Mutations in an antibody Fv directed at an Icd-like protein

The site on this target, the host cell division inhibitor Icd-like protein from Alphaproteobacteria, poses a problem of mixed chemistry. Arginines and glutamates lie among phenylalanines and other nonpolar residues on helices and loops, so a binder faces both signs of charge and greasy surface within one patch. All structures and outcomes here are computed, and none has been confirmed by experiment.

Target sequence: MSRIPVKPFLITKDEQGMFRLTVRVTRFNSQNYPLVTATLQDETFKTMAATRAFAREFFGAEPGQYATK

Starting Fv: VH: EVKLEESGGGLVQPGGSMKLSCVASGFTFKEEWMNWVRQSPEKGLDWVAEIDGLSDAHVTHYAESVKGRFTISRDDSKNSVYLQMNNLRPEDTGIYYCTPGGGSFSYWGQGTLVTVSA VL: DVVMTQTPLSLPVSLGDQASISCRSSQSLVTRNGINLLHWFLQKPGQSPKLLIYKASNRASGVPERFSGSGSGTDFTLKISRVEAEDLGVYFCSQNRNHTYTFGGGTKLEIK

Here is the predicted structure of the unmutated complex.
Amino acid sequence: MSRIPVKPFLITKDEQGMFRLTVRVTRFNSQNYPLVTATLQDETFKTMAATRAFAREFFGAEPGQYATK
Amino acid sequence: EVKLEESGGGLVQPGGSMKLSCVASGFTFKEEWMNWVRQSPEKGLDWVAEIDGLSDAHVTHYAESVKGRFTISRDDSKNSVYLQMNNLRPEDTGIYYCTPGGGSFSYWGQGTLVTVSA
Amino acid sequence: DVVMTQTPLSLPVSLGDQASISCRSSQSLVTRNGINLLHWFLQKPGQSPKLLIYKASNRASGVPERFSGSGSGTDFTLKISRVEAEDLGVYFCSQNRNHTYTFGGGTKLEIK
């Protein structure tokens, strides 16, 4: 089985309808078990596009690195 | 295999208009930010415009030197990106490349030459 | 706008030499999470540019190990440990901080 990290930039909608960004880092232990650290960013956004722009500017996000659930 | 094929360049007089096209294959086009970058002997490599993927809004960004004159657009059903160029100036002369990716510019086409001269 | 300054403009070498090319930015290119948004390209004669190094130090697919990138913030270096004939051409650095993309002026690597 290949080692497949989760996509590092999770974009979700909160209960107020605002978008949030969670930055995820995947590491693998010596047994190839995935270990994921997830950090919810404080900022909120009105649109998906604004959230992706923030991830790009502040975290170097690239196309294909986003997930929505 | 990634392929990018630019077209639509040619000779045009100052003040004229031209539309460039780029057809892409070998990657998931709708997920990629697409860019136009131009090259001339006088200015070297010079970024022109970008259009976002995976968005109904398709957010665009432009170099200051082309704002108000150039429009980038895309058609995901045809794997194509376009550059409408209006009110062209001699300074817009160069080879125009289309390239995917949000700044790393992973792949480049062969380019299409635009010459703006009286 | 972020100004990118490359030195030298021309770098004559003998085959097998080490080559070193510098790129300096007018503003820091490091992101909140420590990533440097600085990339290196090679344009061989008669060809389009090709990505060599992305995010300061990561080799693109198929790029030989003799190419290495280093630096952080405003000062960056591309090194070629043993120059081969196929390495000749013009090297460019670029930055993509803040949705404004700028390129260095280029460094021509040539055989003396």

The prefixes H: and L: mark the binder's heavy and light chains, and unprefixed residues belong to the target. Numbering runs sequentially along each chain and follows no antibody scheme. Each variant is made from the template, the best design so far, and compared with it.

(1) H: aspartate 52 to alanine is paired with H: leucine 54 to glutamate. The aspartate forms a salt bridge with Arg52, which the leucine touches and hydrogen-bonds through its backbone. The predicted verdict is an impaired binder. No reliable binding geometry emerges. Disturbing the residues around Arg52 is a plausible cause, but the two mutations cannot be separated.

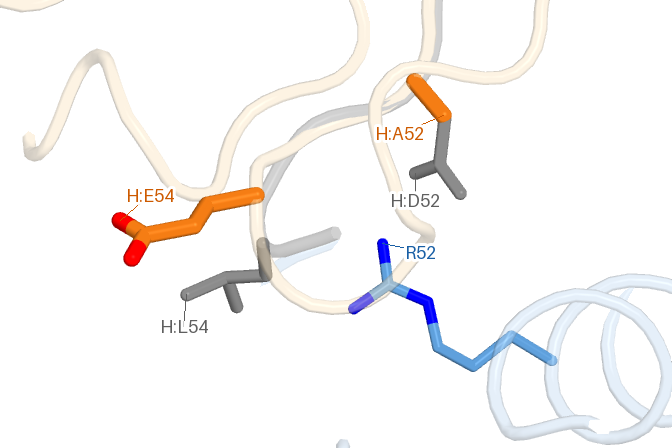
H: leucine 54 to glutamate and H: aspartate 52 to alanine are overlaid on the template's pose near Arg52, with old side chains gray, new ones orange and target residues blue. Dashes in these pictures mark polar contacts in a single prediction; the discussion ignores those that don't recur across predictions.

(2) H: aspartate 52 to tyrosine replaces the same salt-bridging residue on its own. According to the prediction, the variant binds worse than the template. Its placement is uncertain. A bulky neutral ring may fit poorly where, in this template, a small acid pairs with Arg52.

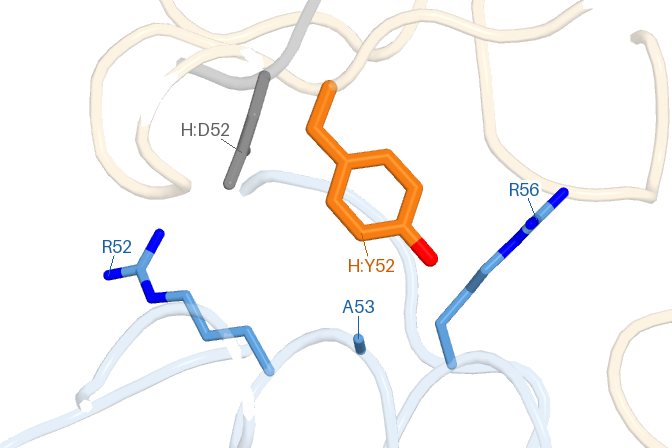
H: aspartate 52 to tyrosine is shown with Arg52, Ala53 and Arg56.

(3) H: tryptophan 33 to phenylalanine, L: histidine 99 to phenylalanine and L: tyrosine 101 to threonine are made together. The tryptophan lies against Arg56, Glu62, Pro63 and Tyr66, the histidine touches Ala53 and Arg56, and the tyrosine hydrogen-bonds to Arg56. The result is a looser predicted binder than the template. The complex is not modelled dependably, perhaps because so much of the surface around Arg56 changes at once.

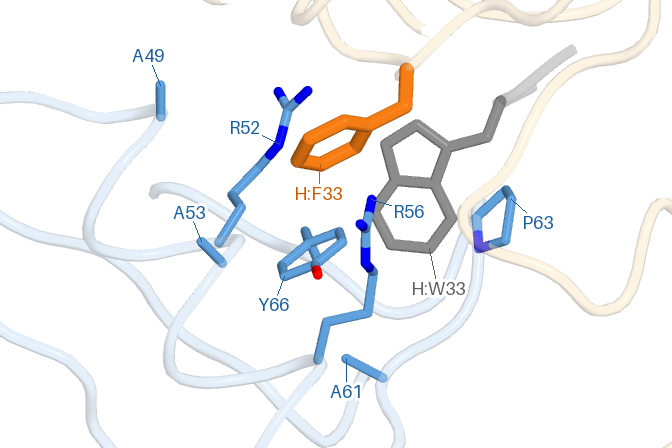
H: tryptophan 33 to phenylalanine is shown with nearby residues including Arg56, Pro63 and Tyr66.

(4) H: serine 55 to leucine alters a CDR-H2 residue that only grazes Ala49. The predicted verdict is a greatly improved binder, which becomes the template. The leucine rests against Arg52, H:Asp56 gains a salt bridge to Arg52, H:Asp52 gains one to Arg56, and L:Thr31 reaches Phe59. H:Trp33 loses Tyr66, and L:Lys55 loses its hydrogen bond to Gly60. Arginine has a hydrocarbon stem beneath its charged tip, and leucine probably covers it as serine cannot.

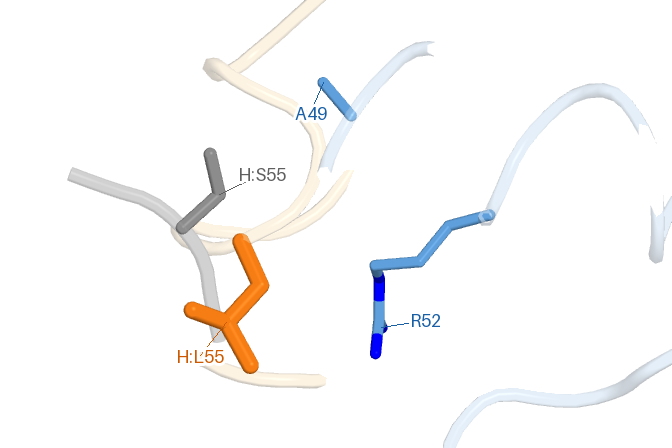
H: serine 55 to leucine is shown with Ala49 and Arg52.

(5) L: threonine 31 to valine replaces a hydroxyl with a methyl group in a CDR-L1 residue touching Phe59. According to the prediction, the variant binds about as well as the template, which is retained. Valine contacts both Phe58 and Phe59, and H:Ser104 gains a hydrogen bond to Glu62. The aromatic patch appears to accept either of these similarly shaped residues.

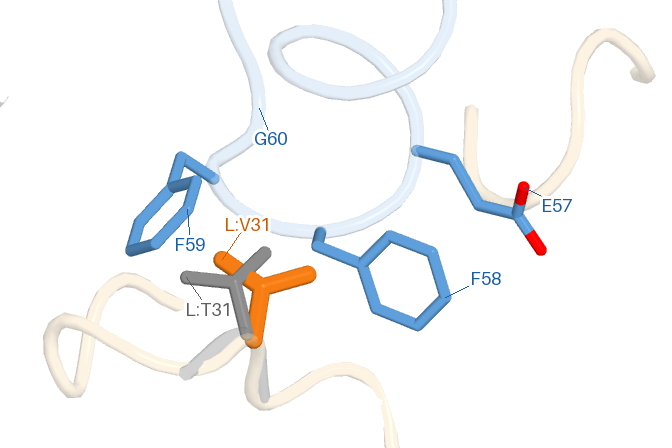
L: threonine 31 to valine is shown with Glu57, Phe58, Phe59 and Gly60.

(6) H: leucine 55 to isoleucine accompanies L: leucine 37 to serine. The first leucine contacts Arg52, and the second Gly60. The resulting binder is predicted to be looser than the template. Isoleucine keeps the Arg52 contact and adds a backbone hydrogen bond, whereas the serine makes no lasting contact. Lost cover over Gly60 may be responsible, although isoleucine's different branching could also matter.

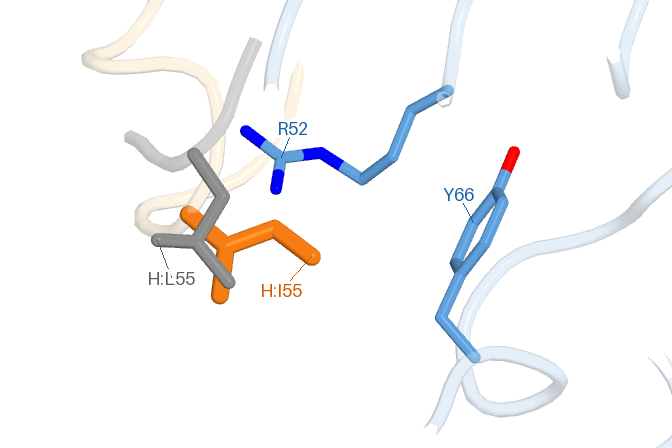
H: leucine 55 to isoleucine is shown with Arg52 and Tyr66.

(7) H: alanine 57 to glycine, H: glycine 102 to proline and L: threonine 31 to valine are combined. The alanine brushes Ala49, the glycine brushes Glu62 and Pro63, and the threonine touches Phe59. The predicted verdict is an improved binder, and all three mutations enter the template. Valine keeps Phe59, neither new heavy-chain residue contacts the target steadily, and H:Asp52 loses its bridge to Arg56. These contacts do not explain the gain. Since the valine alone is neutral, altered heavy-chain loop shape or stiffness is a reasonable guess.

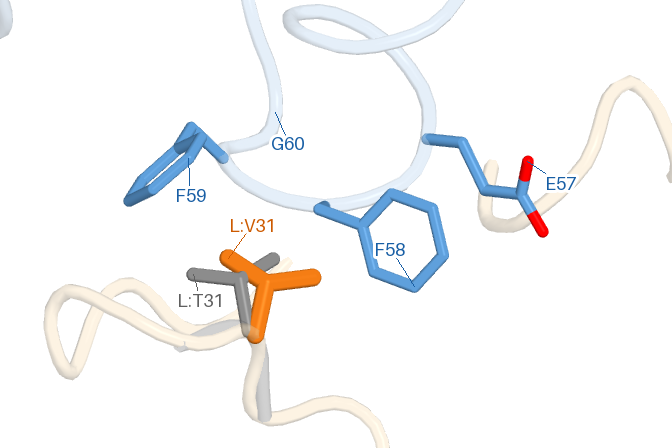
L: threonine 31 to valine is shown beside the target segment from Glu57 to Gly60.

(8) H: histidine 58 to tyrosine changes a CDR-H2 residue with no persistent target contact. According to the prediction, the variant binds much as the template does, and it is not adopted. Tyrosine also stays clear of the target, which probably accounts for the tolerance. Elsewhere, H:Asp52 regains Arg56 and L:Asn33 loses its hydrogen bond to the Phe59 backbone.

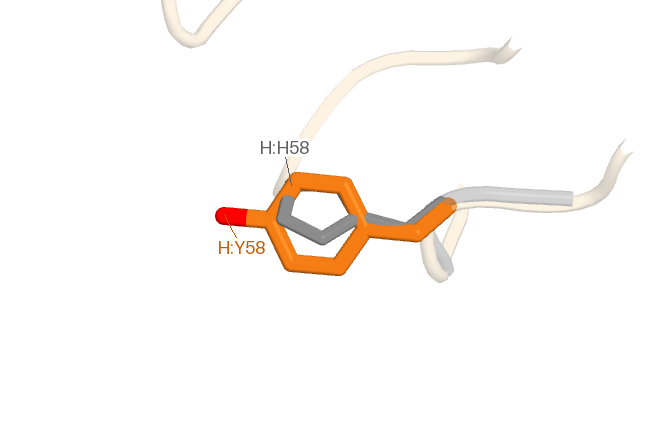
H: histidine 58 to tyrosine is shown, with no target residue close enough to draw.

(9) H: leucine 55 to serine, L: valine 31 to threonine and L: asparagine 98 to lysine are evaluated together. The old residues contact Arg52, Phe59 and, faintly, Glu57, respectively. The result is a looser predicted binder than the template. Serine only skims Arg52, threonine touches both phenylalanines, and lysine remains marginal at Glu57. Polar contacts form elsewhere with Gln41, Arg56 and Glu57, while L:Arg32 loses its packing against Phe58 and L:Asn33 its hydrogen bond to Phe59. Given variants 4 and 5, removal of the leucine is the likeliest cause.

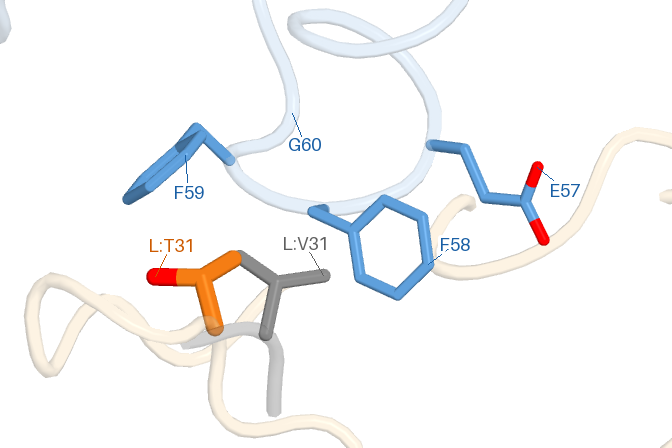
L: valine 31 to threonine is shown with Glu57, Phe58, Phe59 and Gly60.

(10) L: valine 31 to glycine is paired with L: arginine 32 to glutamate. The valine touches Phe59. The arginine forms a salt bridge with Glu43, lies along Phe58 and Phe59, and shares a backbone hydrogen bond with Phe58. The predicted verdict is a severely impaired binder. The model finds no trustworthy arrangement. Glycine presumably uncovers aromatic surface while glutamate brings a like charge toward Glu43, though their shares are unknown.

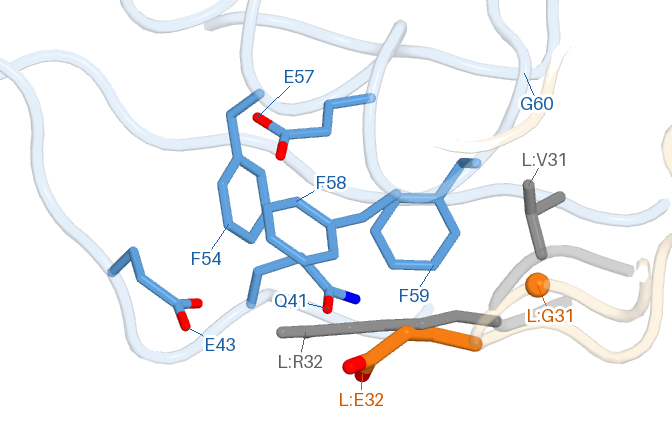
L: arginine 32 to glutamate and L: valine 31 to glycine are shown with nearby residues including Glu43, Phe58 and Phe59.

(11) H: glutamate 32 to tyrosine and H: tryptophan 33 to phenylalanine alter CDR-H1. The glutamate touches Pro63, and the tryptophan spans Arg56, Ala61, Glu62 and Pro63. According to the prediction, the variant binds far worse than the template. Tyrosine keeps Pro63, but phenylalanine retains only Arg56. H:Asp56 and H:Pro102 pick up Arg56, while the H:Glu50 salt bridge to it disappears, along with light-chain contacts to Phe59 and Gly60. The smaller ring seems unable to span both helix and loop, although the tyrosine may contribute.

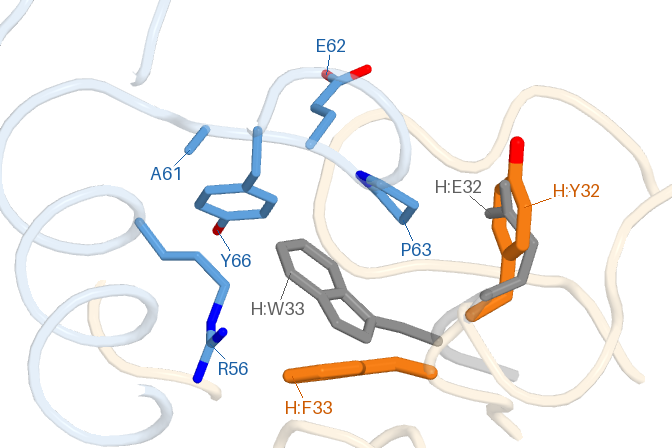
H: tryptophan 33 to phenylalanine and H: glutamate 32 to tyrosine are shown with nearby residues including Arg56, Glu62 and Pro63.

(12) L: tyrosine 101 to threonine shortens a CDR-L3 residue that hydrogen-bonds to Arg56. The resulting binder is predicted to be about as tight as the template, which stays unchanged. Threonine makes no stable target contact, and L:Leu37 loses Gly60. The hydrogen bond appears dispensable here, perhaps because Arg56 has other partners.

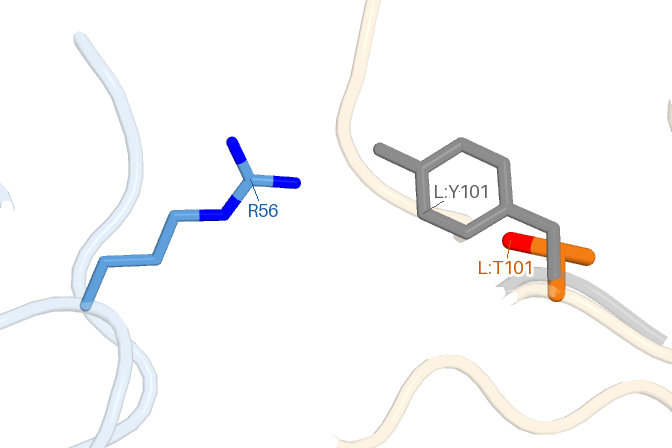
L: tyrosine 101 to threonine is shown with Arg56.

(13) H: serine 104 to glutamate, L: lysine 55 to arginine and L: tyrosine 101 to arginine are introduced together. The serine hydrogen-bonds to Glu62, and the tyrosine to Arg56. The lysine lies against Glu62 in a salt bridge and hydrogen-bonds to the Gly60 backbone. The predicted verdict is an impaired binder. L:Arg55 keeps only the salt bridge, H:Glu104 sits near Glu62, and L:Arg101 sits near Arg56. Arg56 also trades a hydrogen bond from L:His99 for a bridge to H:Asp52. Repulsion between like charges is the probable cost.

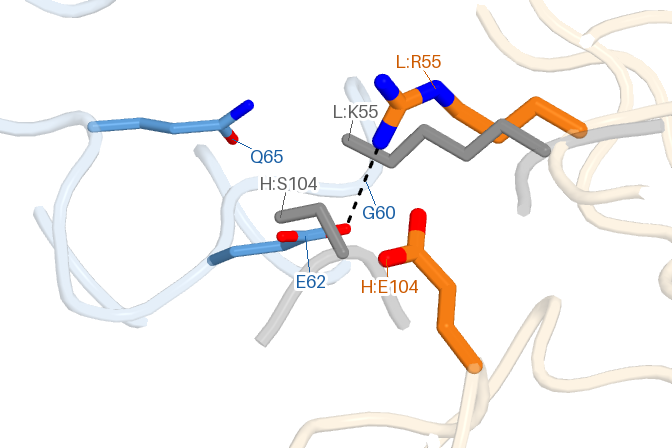
L: lysine 55 to arginine and H: serine 104 to glutamate are shown with Gly60, Glu62 and Gln65.

(14) H: leucine 55 to asparagine, L: asparagine 33 to valine and L: asparagine 98 to aspartate are combined. The leucine covers Arg52, L:Asn33 touches Phe59 and hydrogen-bonds to its backbone, and L:Asn98 grazes Glu57. According to the prediction, the variant binds far worse than the template. Its position on the target is unresolved. Lost nonpolar cover, a lost hydrogen-bonding amide and an acid near Glu57 could each contribute.

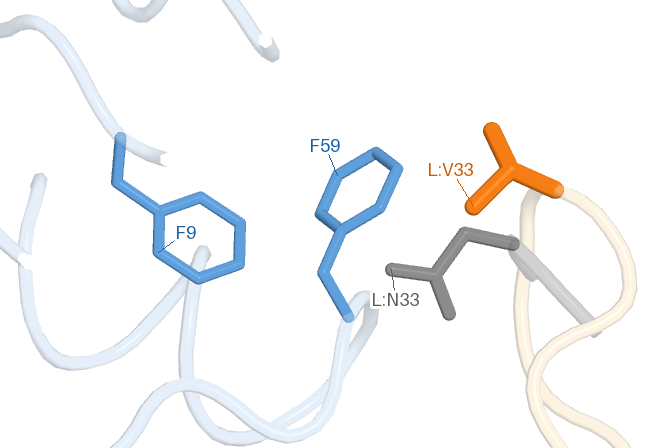
L: asparagine 33 to valine is shown with Phe9 and Phe59.

(15) H: tryptophan 33 to phenylalanine joins L: lysine 55 to serine and L: histidine 99 to glutamine. The tryptophan spans Arg56 and the loop from Ala61 to Pro63, the lysine engages Gly60 and Glu62, and the histidine touches and hydrogen-bonds to Arg56. The result is a much looser predicted binder than the template. No dependable complex is obtained, possibly because the hold on Arg56 and Glu62 weakens simultaneously.

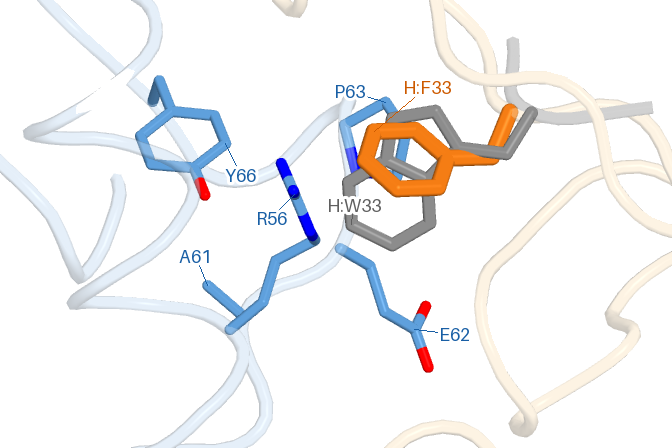
H: tryptophan 33 to phenylalanine is shown with Arg56, Ala61, Glu62, Pro63 and Tyr66.

(16) H: tryptophan 33 to leucine, H: glycine 103 to arginine and L: asparagine 33 to phenylalanine are made together. The tryptophan covers Arg56 and the adjoining loop, the glycine brushes Glu62, and the asparagine touches Phe59 and bonds to its backbone. The predicted verdict is a severely impaired binder. The docking is too uncertain to read. Leucine lacks the broad indole ring, phenylalanine cannot supply the side-chain hydrogen bond, and arginine may crowd CDR-H3, but no cause is isolated.

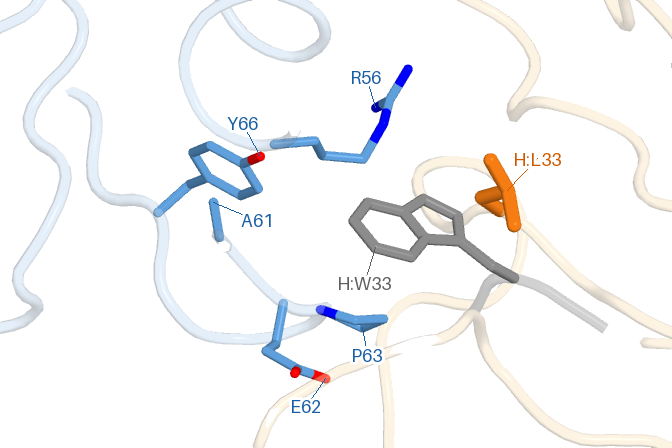
H: tryptophan 33 to leucine is shown with Arg56, Ala61, Glu62, Pro63 and Tyr66.

(17) H: leucine 55 to tryptophan enlarges the residue lying against Arg52. According to the prediction, the variant binds about as well as the template, so leucine is kept. Tryptophan maintains the contact, and H:Asp52 regains its bridge to Arg56. The position seems to reward nonpolar cover, with no evident benefit from bulk beyond leucine.

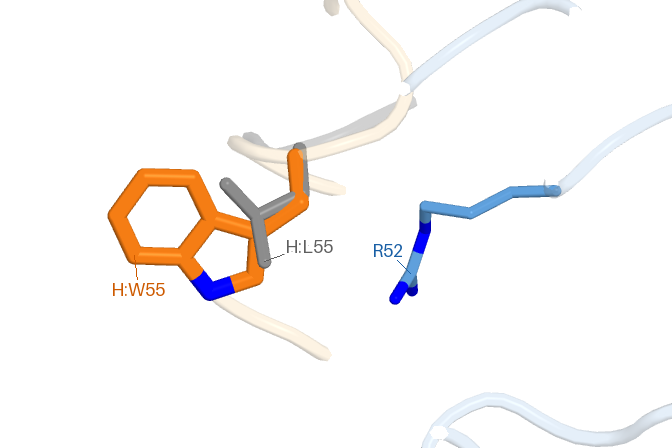
H: leucine 55 to tryptophan is shown with Arg52.

(18) H: aspartate 52 to glycine is paired with L: tyrosine 101 to threonine. In this template the aspartate has no steady target partner, and the tyrosine hydrogen-bonds to Arg56. The resulting binder is predicted to be tighter than the template, and both mutations are kept. Neither new residue holds a target contact, but H:Leu55 extends to Met48 and H:Pro102 meets Arg56. H:Trp33 loses Ala61 and Glu62, and L:Leu37 loses Gly60. Because the threonine alone is neutral, the glycine or the combination probably lets the loops settle differently. Unlike in variants 1 and 2, removing the aspartate breaks no salt bridge.

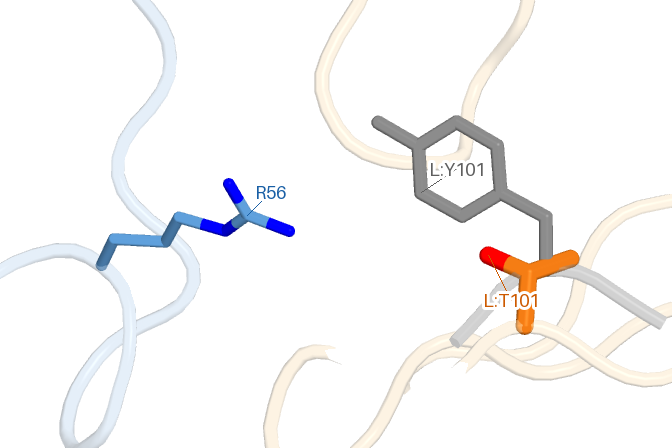
L: tyrosine 101 to threonine is shown next to Arg56.

The best design overall is variant 18, which is predicted to bind far better than the starting Fv and has a confidently modelled interface. It carries H:Gly52, H:Leu55, H:Gly57, H:Pro102, L:Val31 and L:Thr101.

Final Fv: VH: EVKLEESGGGLVQPGGSMKLSCVASGFTFKEEWMNWVRQSPEKGLDWVAEIGGLLDGHVTHYAESVKGRFTISRDDSKNSVYLQMNNLRPEDTGIYYCTPGPGSFSYWGQGTLVTVSA VL: DVVMTQTPLSLPVSLGDQASISCRSSQSLVVRNGINLLHWFLQKPGQSPKLLIYKASNRASGVPERFSGSGSGTDFTLKISRVEAEDLGVYFCSQNRNHTTTFGGGTKLEIK

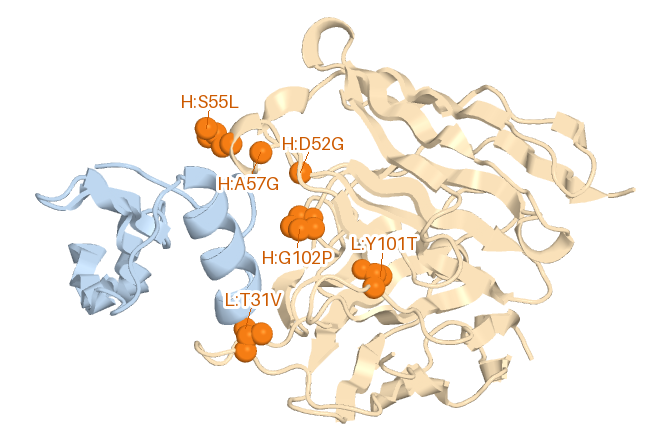
The final complex is shown with the target pale blue, the binder pale orange and side chains that differ from the start as orange spheres.

On the target helix, the predictions favor nonpolar cover combined with acidic partners for the arginines. The clearest case is leucine, or equally tryptophan, at H:55 against Arg52, with H:Asp56 supplying the countercharge. Arg56 pairs with H:Glu50 and is covered by H:Trp33 and H:Pro102, which both also reach Pro63. Every variant replacing H:Trp33 fares worse, although none changes it alone.

At Phe58 and Phe59, the predictions favor valine or threonine at L:31, an arginine at L:32 that also reaches Glu43, and an asparagine at L:33 that bonds to the target backbone. Glu62 suits a cation and a neutral hydrogen-bond donor, provided by L:Lys55 and H:Ser104. These preferences rest mostly on modelled contacts and combined mutations.

The predictions argue against small polar residues at H:55, smaller side chains at H:33, and like charges facing Glu43, Arg56 or Glu62. They tolerate losing the hydrogen bond from L:Tyr101, and they accept glycine at H:52 in a template where other acids already serve Arg52 and Arg56.